# Reading a Nanobody Interface on Ribulokinase

The most distinctive residue of this site is a tryptophan: a broad, flat aromatic side chain on the face of a helix, with oily neighbors on both sides. The target is ribulokinase from Lentilactobacillus, possibly a single domain of it; the enzyme phosphorylates the sugar ribulose. The binder is a nanobody, a single antibody domain that makes most of its contacts through three loops, CDR1, CDR2 and CDR3. Every structure and every effect on binding described here was computed from models, and none has been tested at the bench.

Target sequence: MDESRVRDEIVSGNISLGIELGSTQIKEVLVTSDFQTIASGDYLWENELDNGIWTYPIEKIWDGIQTSYATLALEVHDKYGVDLKKIGSIGECHDARLHGL

Starting nanobody sequence: QVQLVESGGGLVQAGGSLRLSCAASGFIDSIILSHWYRQAPGKEREWVAAIIIRNGRTHYADSVKGRFTISRDNAKNTVYLQMNSLKPEDTAVYYCNVEILGFSFEVDDYWGQGTQVTVSS

Residues are numbered sequentially along each chain, not by an antibody scheme. The tryptophan is the target's W62. Its helix continues through the target's I65, Q66, Y69, A70 and L74 to H77 and D78. Beside it lie strand residues L17, I19 and I90, and a loop containing D83, L84, K85 and I87.

In the starting model, the binder's CDR3 covered most of the oily surface. F105 reached L17, I19, W62, I65 and I90, F103 lay against W62, and L101 touched W62, Q66 and Y69. From CDR1, I32 met Q66, Y69 and A70, while L33 met L74. In CDR2, I52 sat against A70, T71 and L74, and R54 paired with the acidic D63. Each design below was compared with the parent, the best design up to that point.

## Design 1: R54E and L101Y

These replacements reversed a charge in CDR2 and put a larger, polar-tipped ring in CDR3. The design was less likely to bind, by the model, and the parent was kept. R54 had formed a salt bridge with the target's D63 and a hydrogen bond to Q66, while L101 had packed against W62, Q66 and Y69. Neither new side chain was placed with confidence, so its contacts cannot be read. Glutamate would repel D63, which may have contributed, but the two changes were not separated.

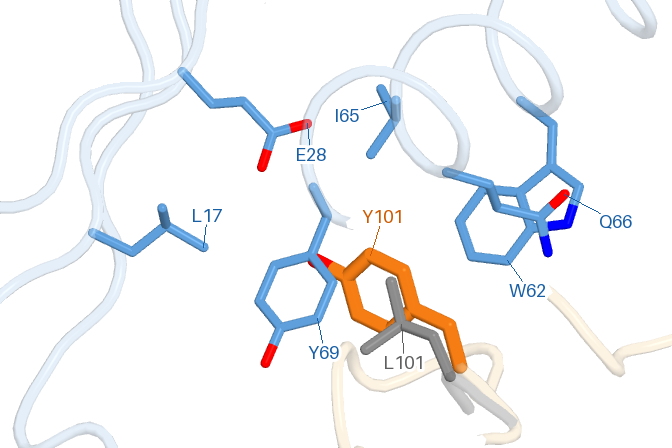
Close-up of L101Y, with the old side chain in gray, the new one in orange and target residues, including W62, Q66 and Y69, in blue. These views use one predicted model apiece and draw its polar contacts as dashes; the discussion ignores those that don't recur across predictions.

## Design 2: R54K and D109E

Here one positive side chain replaced another in CDR2, and an acid near the end of CDR3 grew slightly longer. Predicted affinity stayed about level, so the parent did not change. K54 kept the salt bridge with the target's D63 but not the hydrogen bond to Q66. D109 had only grazed K85; E109 formed a salt bridge with it, but also sat near the like-charged D83. V107 lost its packing on K85. Mixed attraction and repulsion around E109 may explain why the new salt bridge brought no net gain.

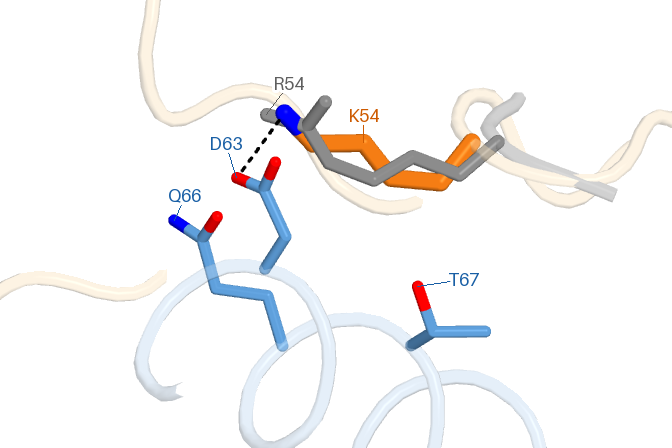
Close-up of R54K, with the target's D63, Q66 and T67.

## Design 3: G102L

This replacement gave a bare CDR3 position an oily side chain. It was expected neither to help nor to hurt, and the parent stayed in place. G102 had made only marginal contact with the target's W62, and L102 did no better. Elsewhere, V107 no longer packed on K85. The likely lesson is that adding greasy bulk brings little when it does not reach the surface.

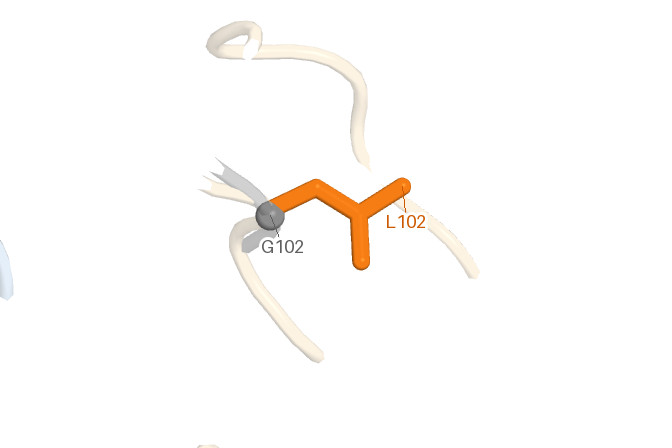
Close-up of G102L, where no target residue is close enough to be drawn.

## Design 4: F103Y

The replacement added a hydroxyl to the CDR3 ring that lay against the target's tryptophan. Binding was predicted to be about as strong as before, and the parent was retained. Y103 still packed on W62, as F103 had. Away from the edit, the binder's Y37 gained a hydrogen bond to D83, while V107 lost its packing on K85. Both side chains offer W62 an aromatic ring, which probably accounts for the similar result.

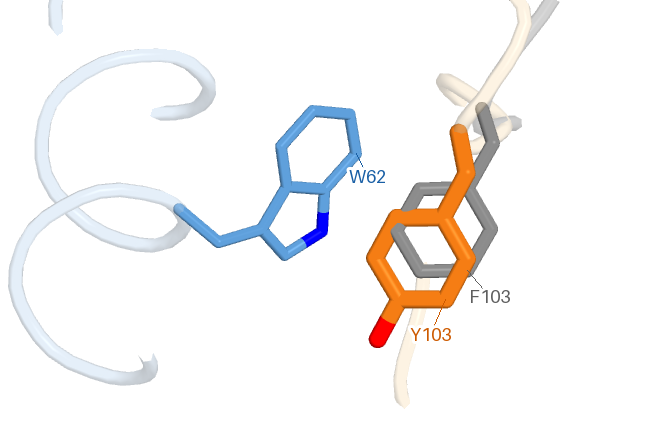
Close-up of F103Y beside the target's W62.

## Design 5: L33F, L101G and F105V

Three oily positions changed at once: L33 in CDR1 became larger, while L101 and F105 in CDR3 became smaller. By the model, this design was less likely to bind, and it was set aside. The parent's L33 had packed on the target's L74, L101 on W62, Q66 and Y69, and F105 on L17, I19, W62, I65 and I90. None of the three new side chains had a dependable position. Losing oily bulk at 101 and 105 may have hurt, though this design cannot divide the blame among its three changes.

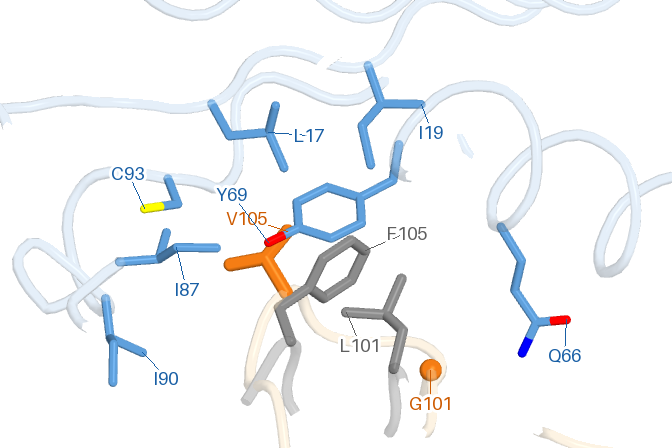
Close-up of F105V and L101G, with target residues including L17, I19, Q66, Y69 and I90.

## Design 6: L101F and D109Y

Both replacements put an aromatic ring into CDR3, one in the middle and one near the end. The pair was more likely to bind, by the model, and became the new parent. F101 packed on the target's L17 and Y69, and its backbone formed a hydrogen bond to Q66. D109 had scarcely met K85, whereas Y109 packed on D83, L84 and K85, and its side chain formed a hydrogen bond to the backbone of L84. There was a cost: F105 lost its packing on L17, W62 and I65. Exchanging an acid for a neutral ring near D83 may have helped, but the changes arrived together and neither can claim the gain.

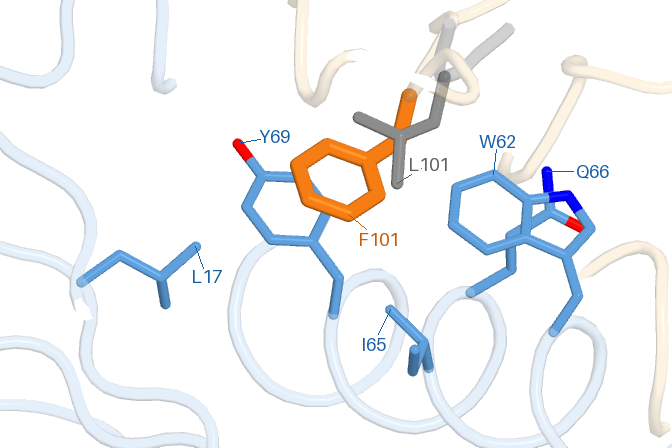
Close-up of L101F, with target residues including L17, W62, Q66 and Y69.

## Design 7: R54G

This replacement removed the whole side chain of R54 in CDR2. Predicted affinity rose, and the glycine was carried forward. That may seem surprising, because the arginine had made a salt bridge with the target's D63 and a hydrogen bond to Q66, while G54 only brushed T67. Nearby, however, N55 now packed on T67, and F105 regained its packing on W62. One inference is that removing a long charged side chain let its neighbors settle more favorably.

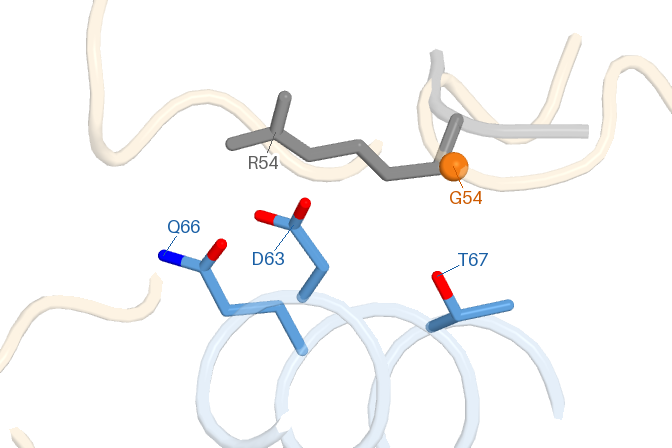
Close-up of R54G, with the target's D63, Q66 and T67.

## Design 8: V107M

A longer, more flexible oily side chain replaced V107 in CDR3. The model saw little difference in binding, so the parent stood. V107 had been making only slight contact with the target's Y69, L84, K85 and I87. M107 packed on all four and on K86 as well. More contact did not mean a better prediction here, and the contacts alone do not say why.

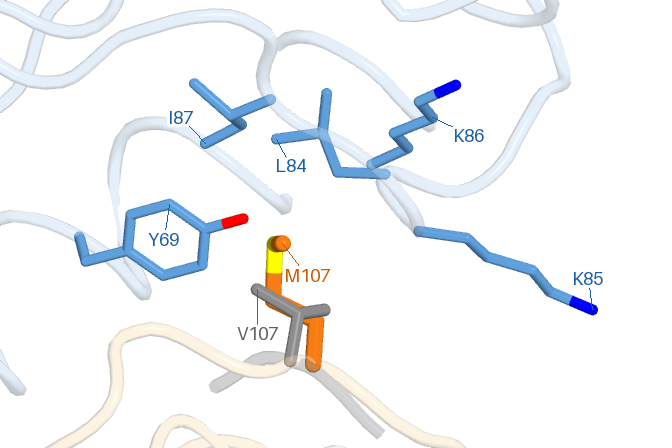
Close-up of V107M, with the target's Y69, L84, K85, K86 and I87.

## Design 9: H59E

In CDR2, an acid took the place of a histidine. Predicted affinity was essentially unchanged, and the parent remained. H59 had packed on the target's L74, and E59 did too, though it also brought a negative charge close to D78. Y109 gained packing on K85. The retained contact with L74 may have offset the unfavorable charge.

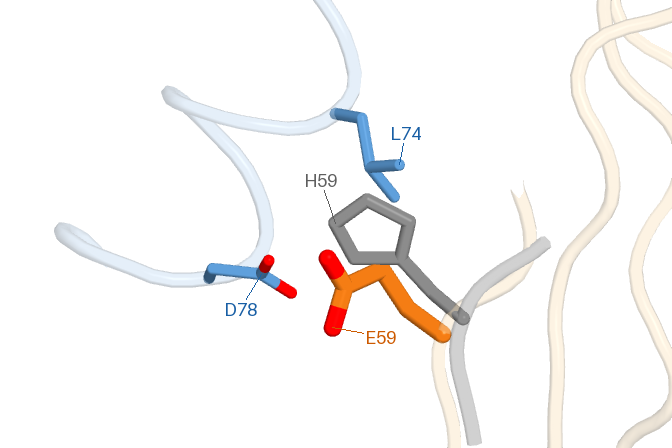
Close-up of H59E, with the target's L74 and D78.

## Design 10: F101W

The ring in the middle of CDR3 was enlarged from phenylalanine to tryptophan. This was expected to hurt binding badly, and the parent was kept. F101 had packed on the target's L17, Q66 and Y69, with a backbone hydrogen bond to Q66. W101 could not be placed reliably. As this was the only change, the large predicted loss belongs to it; the extra size was probably too much for the space available.

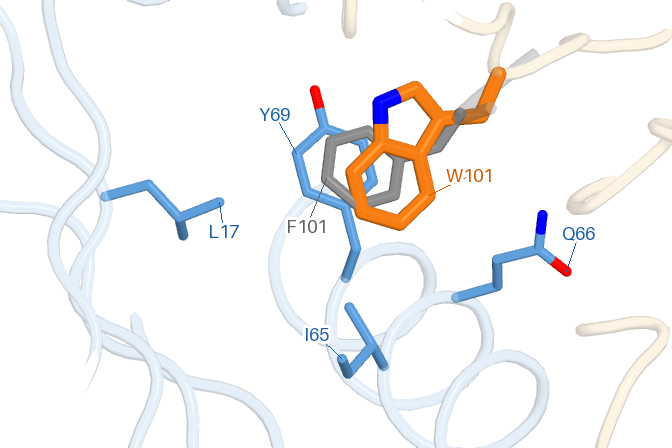
Close-up of F101W, with the target's L17, I65, Q66 and Y69.

## Design 11: I32K

This replacement put a positive charge in CDR1, where an oily side chain had faced the helix. The design was less likely to bind, by the model, and went no further. I32 had packed on the target's Q66, Y69 and A70. K32 kept only Q66 from that set, although it gained a salt bridge with D63. There were other gains: L33 packed on A73, Y37 formed a hydrogen bond to D83, and H59 packed on D78. N55 lost T67, and F101 lost Q66. A charged group was probably a poor substitute for oily contact with Y69 and A70.

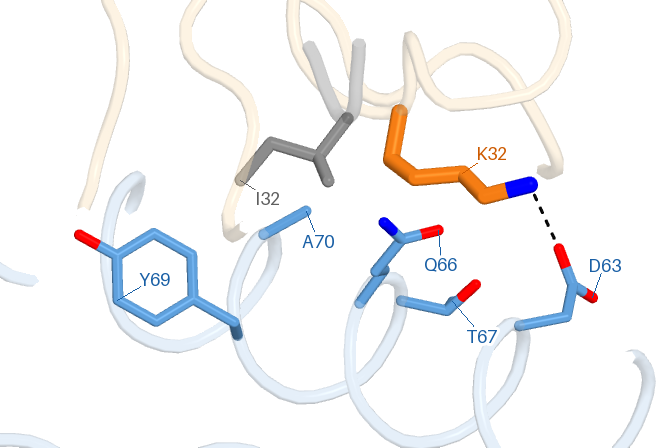
Close-up of I32K, with the target's D63, Q66, T67, Y69 and A70.

## Design 12: H59E, F101V and V107M

Two replacements already tried singly were combined with a new one, which trimmed the ring at 101 to a small, branched side chain. Predicted affinity rose, and all three changes passed into the new parent. V101 packed on the target's Q66 and Y69, giving up L17 and the backbone hydrogen bond to Q66. E59 still packed on L74. M107 packed on Y69, L84 and K85, with a backbone-to-backbone hydrogen bond to K85. F105 gained packing on L17 and I65, plus a hydrogen bond from its backbone to Y69. Since H59E and V107M had each been neutral alone, the gain may come from F101V or from the combination; F101V was not tested by itself.

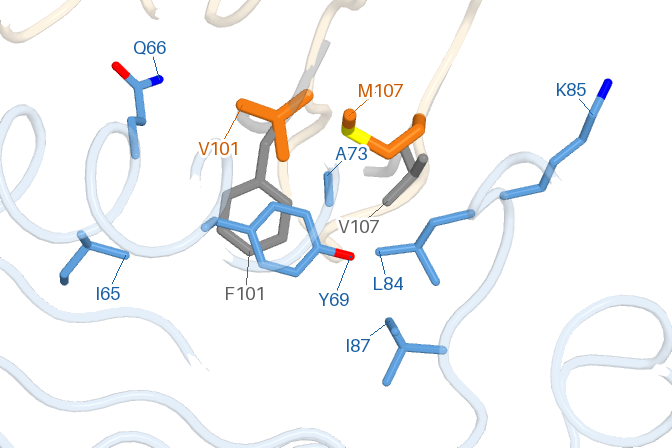
Close-up of F101V and V107M, with target residues including Q66, Y69, L84 and K85.

## Design 13: I52V

This replacement shortened an oily CDR2 side chain slightly. It made no clear difference to predicted binding, so the parent was unchanged. I52 had packed on the target's A70 and T71, while V52 packed on A70 alone. The two side chains are similar in shape and character, which probably explains the small effect.

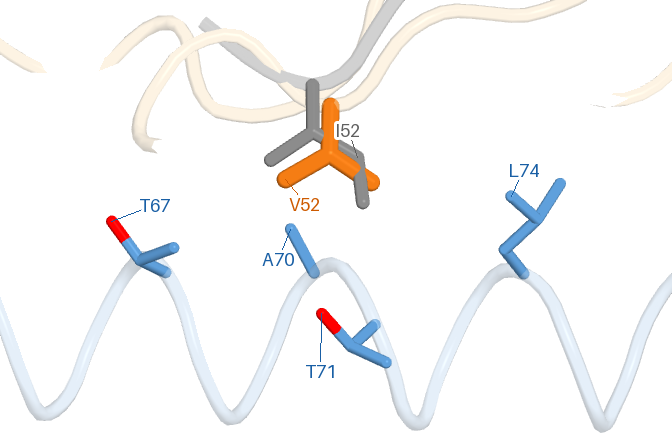
Close-up of I52V, with the target's T67, A70, T71 and L74.

## Design 14: I100K

A lysine replaced an oily isoleucine in CDR3. The design was more likely to bind, by the model, and became the parent. Neither I100 nor K100 made a steady contact with the target. Elsewhere, S30 in CDR1 gained a hydrogen bond to Q66, and M107 lost its packing on L84. These small shifts do not clearly explain the improvement.

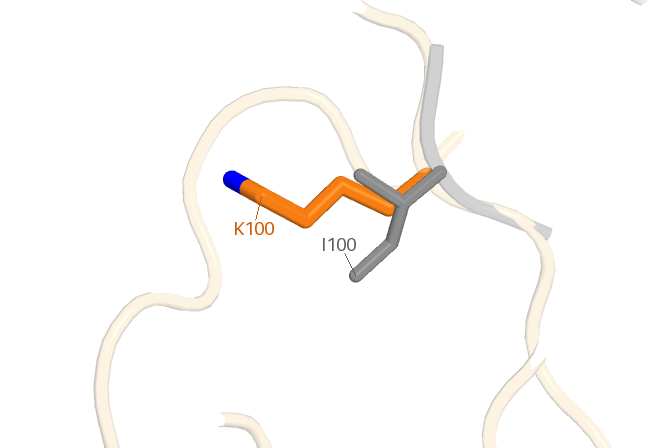
Close-up of I100K, where no target residue is close enough to be drawn.

## Design 15: F103Y and F105L

One CDR3 ring gained a hydroxyl, and the other was replaced by a smaller side chain without a ring. Predicted affinity fell sharply, and the parent was retained. F105 had packed on the target's L17, I19, W62, I65, Y69, I87 and I90. L105 kept only W62, Y69 and I90, along with the backbone hydrogen bond to Y69. Y103 now just skimmed W62, I32 lost Y69, and L33 lost L74. F103Y had been neutral alone in an earlier parent, so suspicion falls on the lost bulk at 105, without proof.

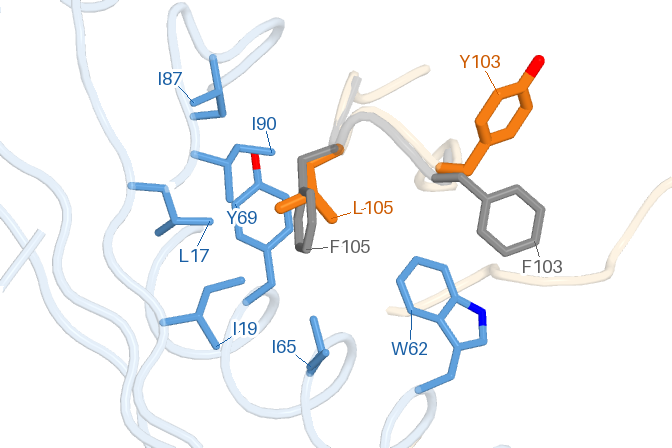
Close-up of F105L and F103Y, with target residues including L17, I19, W62, I65 and I90.

## Design 16: L33V, G54Y and V101I

The three replacements trimmed L33 in CDR1, put a large ring at 54 in CDR2 and slightly enlarged V101 in CDR3. Together they were expected to hurt severely, and the parent stayed. L33 had packed on the target's L74, V101 on Q66 and Y69, and G54 had lightly touched T67. The model gave no trustworthy placement for any of the replacements. The bulk of Y54 may have been disruptive, but nothing here isolates it.

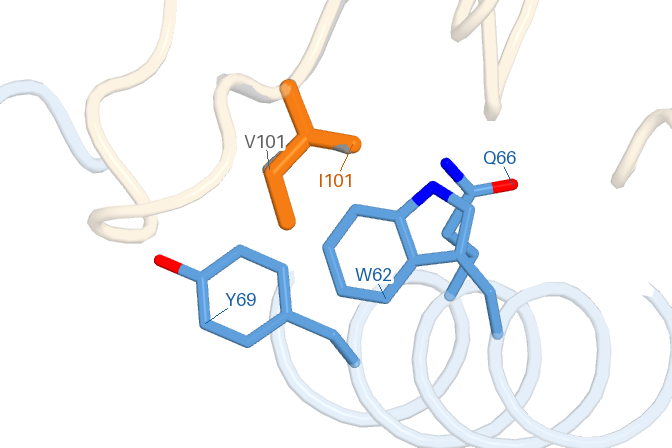
Close-up of V101I, with the target's W62, Q66 and Y69.

## Design 17: I32H

This replacement put a polar ring at the CDR1 position facing the helix. The design was less likely to bind, by the model, and the parent was kept. I32 had packed on the target's Q66, Y69 and A70; H32 packed on Q66 and formed a hydrogen bond to it, but lost the other two. H35 gained packing on H77, A50 gained L74, and V101 gained a backbone hydrogen bond to Q66, while S30 lost its own bond to that residue. As with a lysine here, new polar contact probably did not repay the lost oily contact.

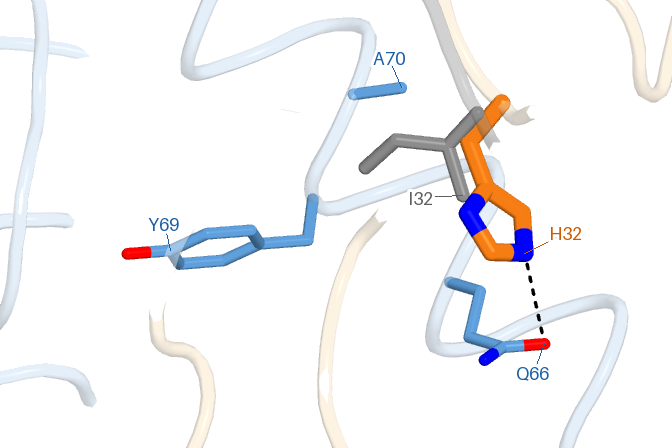
Close-up of I32H, with the target's Q66, Y69 and A70.

## The best design

The best design was the parent established by I100K. It differed from the start by R54G, H59E, I100K, L101V, V107M and D109Y. Its predicted affinity was far better than that of the starting nanobody, though the modeled interface carried only moderate confidence.

Final nanobody sequence: QVQLVESGGGLVQAGGSLRLSCAASGFIDSIILSHWYRQAPGKEREWVAAIIIGNGRTEYADSVKGRFTISRDNAKNTVYLQMNSLKPEDTAVYYCNVEKVGFSFEMDYYWGQGTQVTVSS

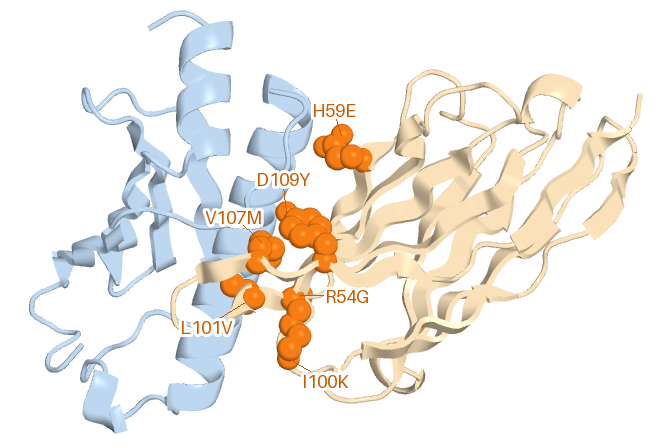
The whole final complex, with the target in pale blue, the binder in pale orange and the side chains that differ from the start as orange spheres.

## What this target wants from a binder

The predictions favor an oily center. At 105, phenylalanine spans the target's strands and helix, from L17 and I19 to W62, I65 and I90; both designs with a smaller side chain there did worse, though always alongside other changes. At 103, an aromatic ring suits W62, and phenylalanine and tyrosine were equivalent when compared alone.

At 32, an oily side chain is favored against Y69 and A70. This is one of the clearest lessons, because lysine and histidine each lowered predicted binding as single changes. At 52, isoleucine and valine serve about equally. At 33, leucine sits well on L74; its alternatives appeared only in losing combinations, so they remain unresolved.

Position 101 calls for an oily side chain of limited size. Valine is in the best design, and phenylalanine served in an earlier parent, but tryptophan alone was strongly disfavored. At 109, tyrosine is a promising partner for D83 and the backbone of L84, although it was tested only together with L101F. Methionine at 107 and glutamate at 59 are tolerated, with no benefit shown for either alone.

At 54, glycine was favored over arginine even though it gave up the salt bridge with D63. The lysine at 32 also reached D63 and still did worse, so a charge pair there should not be bought at the expense of the surrounding fit. Lysine at 100 was favored for reasons the contacts do not reveal. Above all, the predictions advise against putting charge or polarity at 32, oversized bulk at 101, or a smaller side chain in place of the phenylalanine at 105.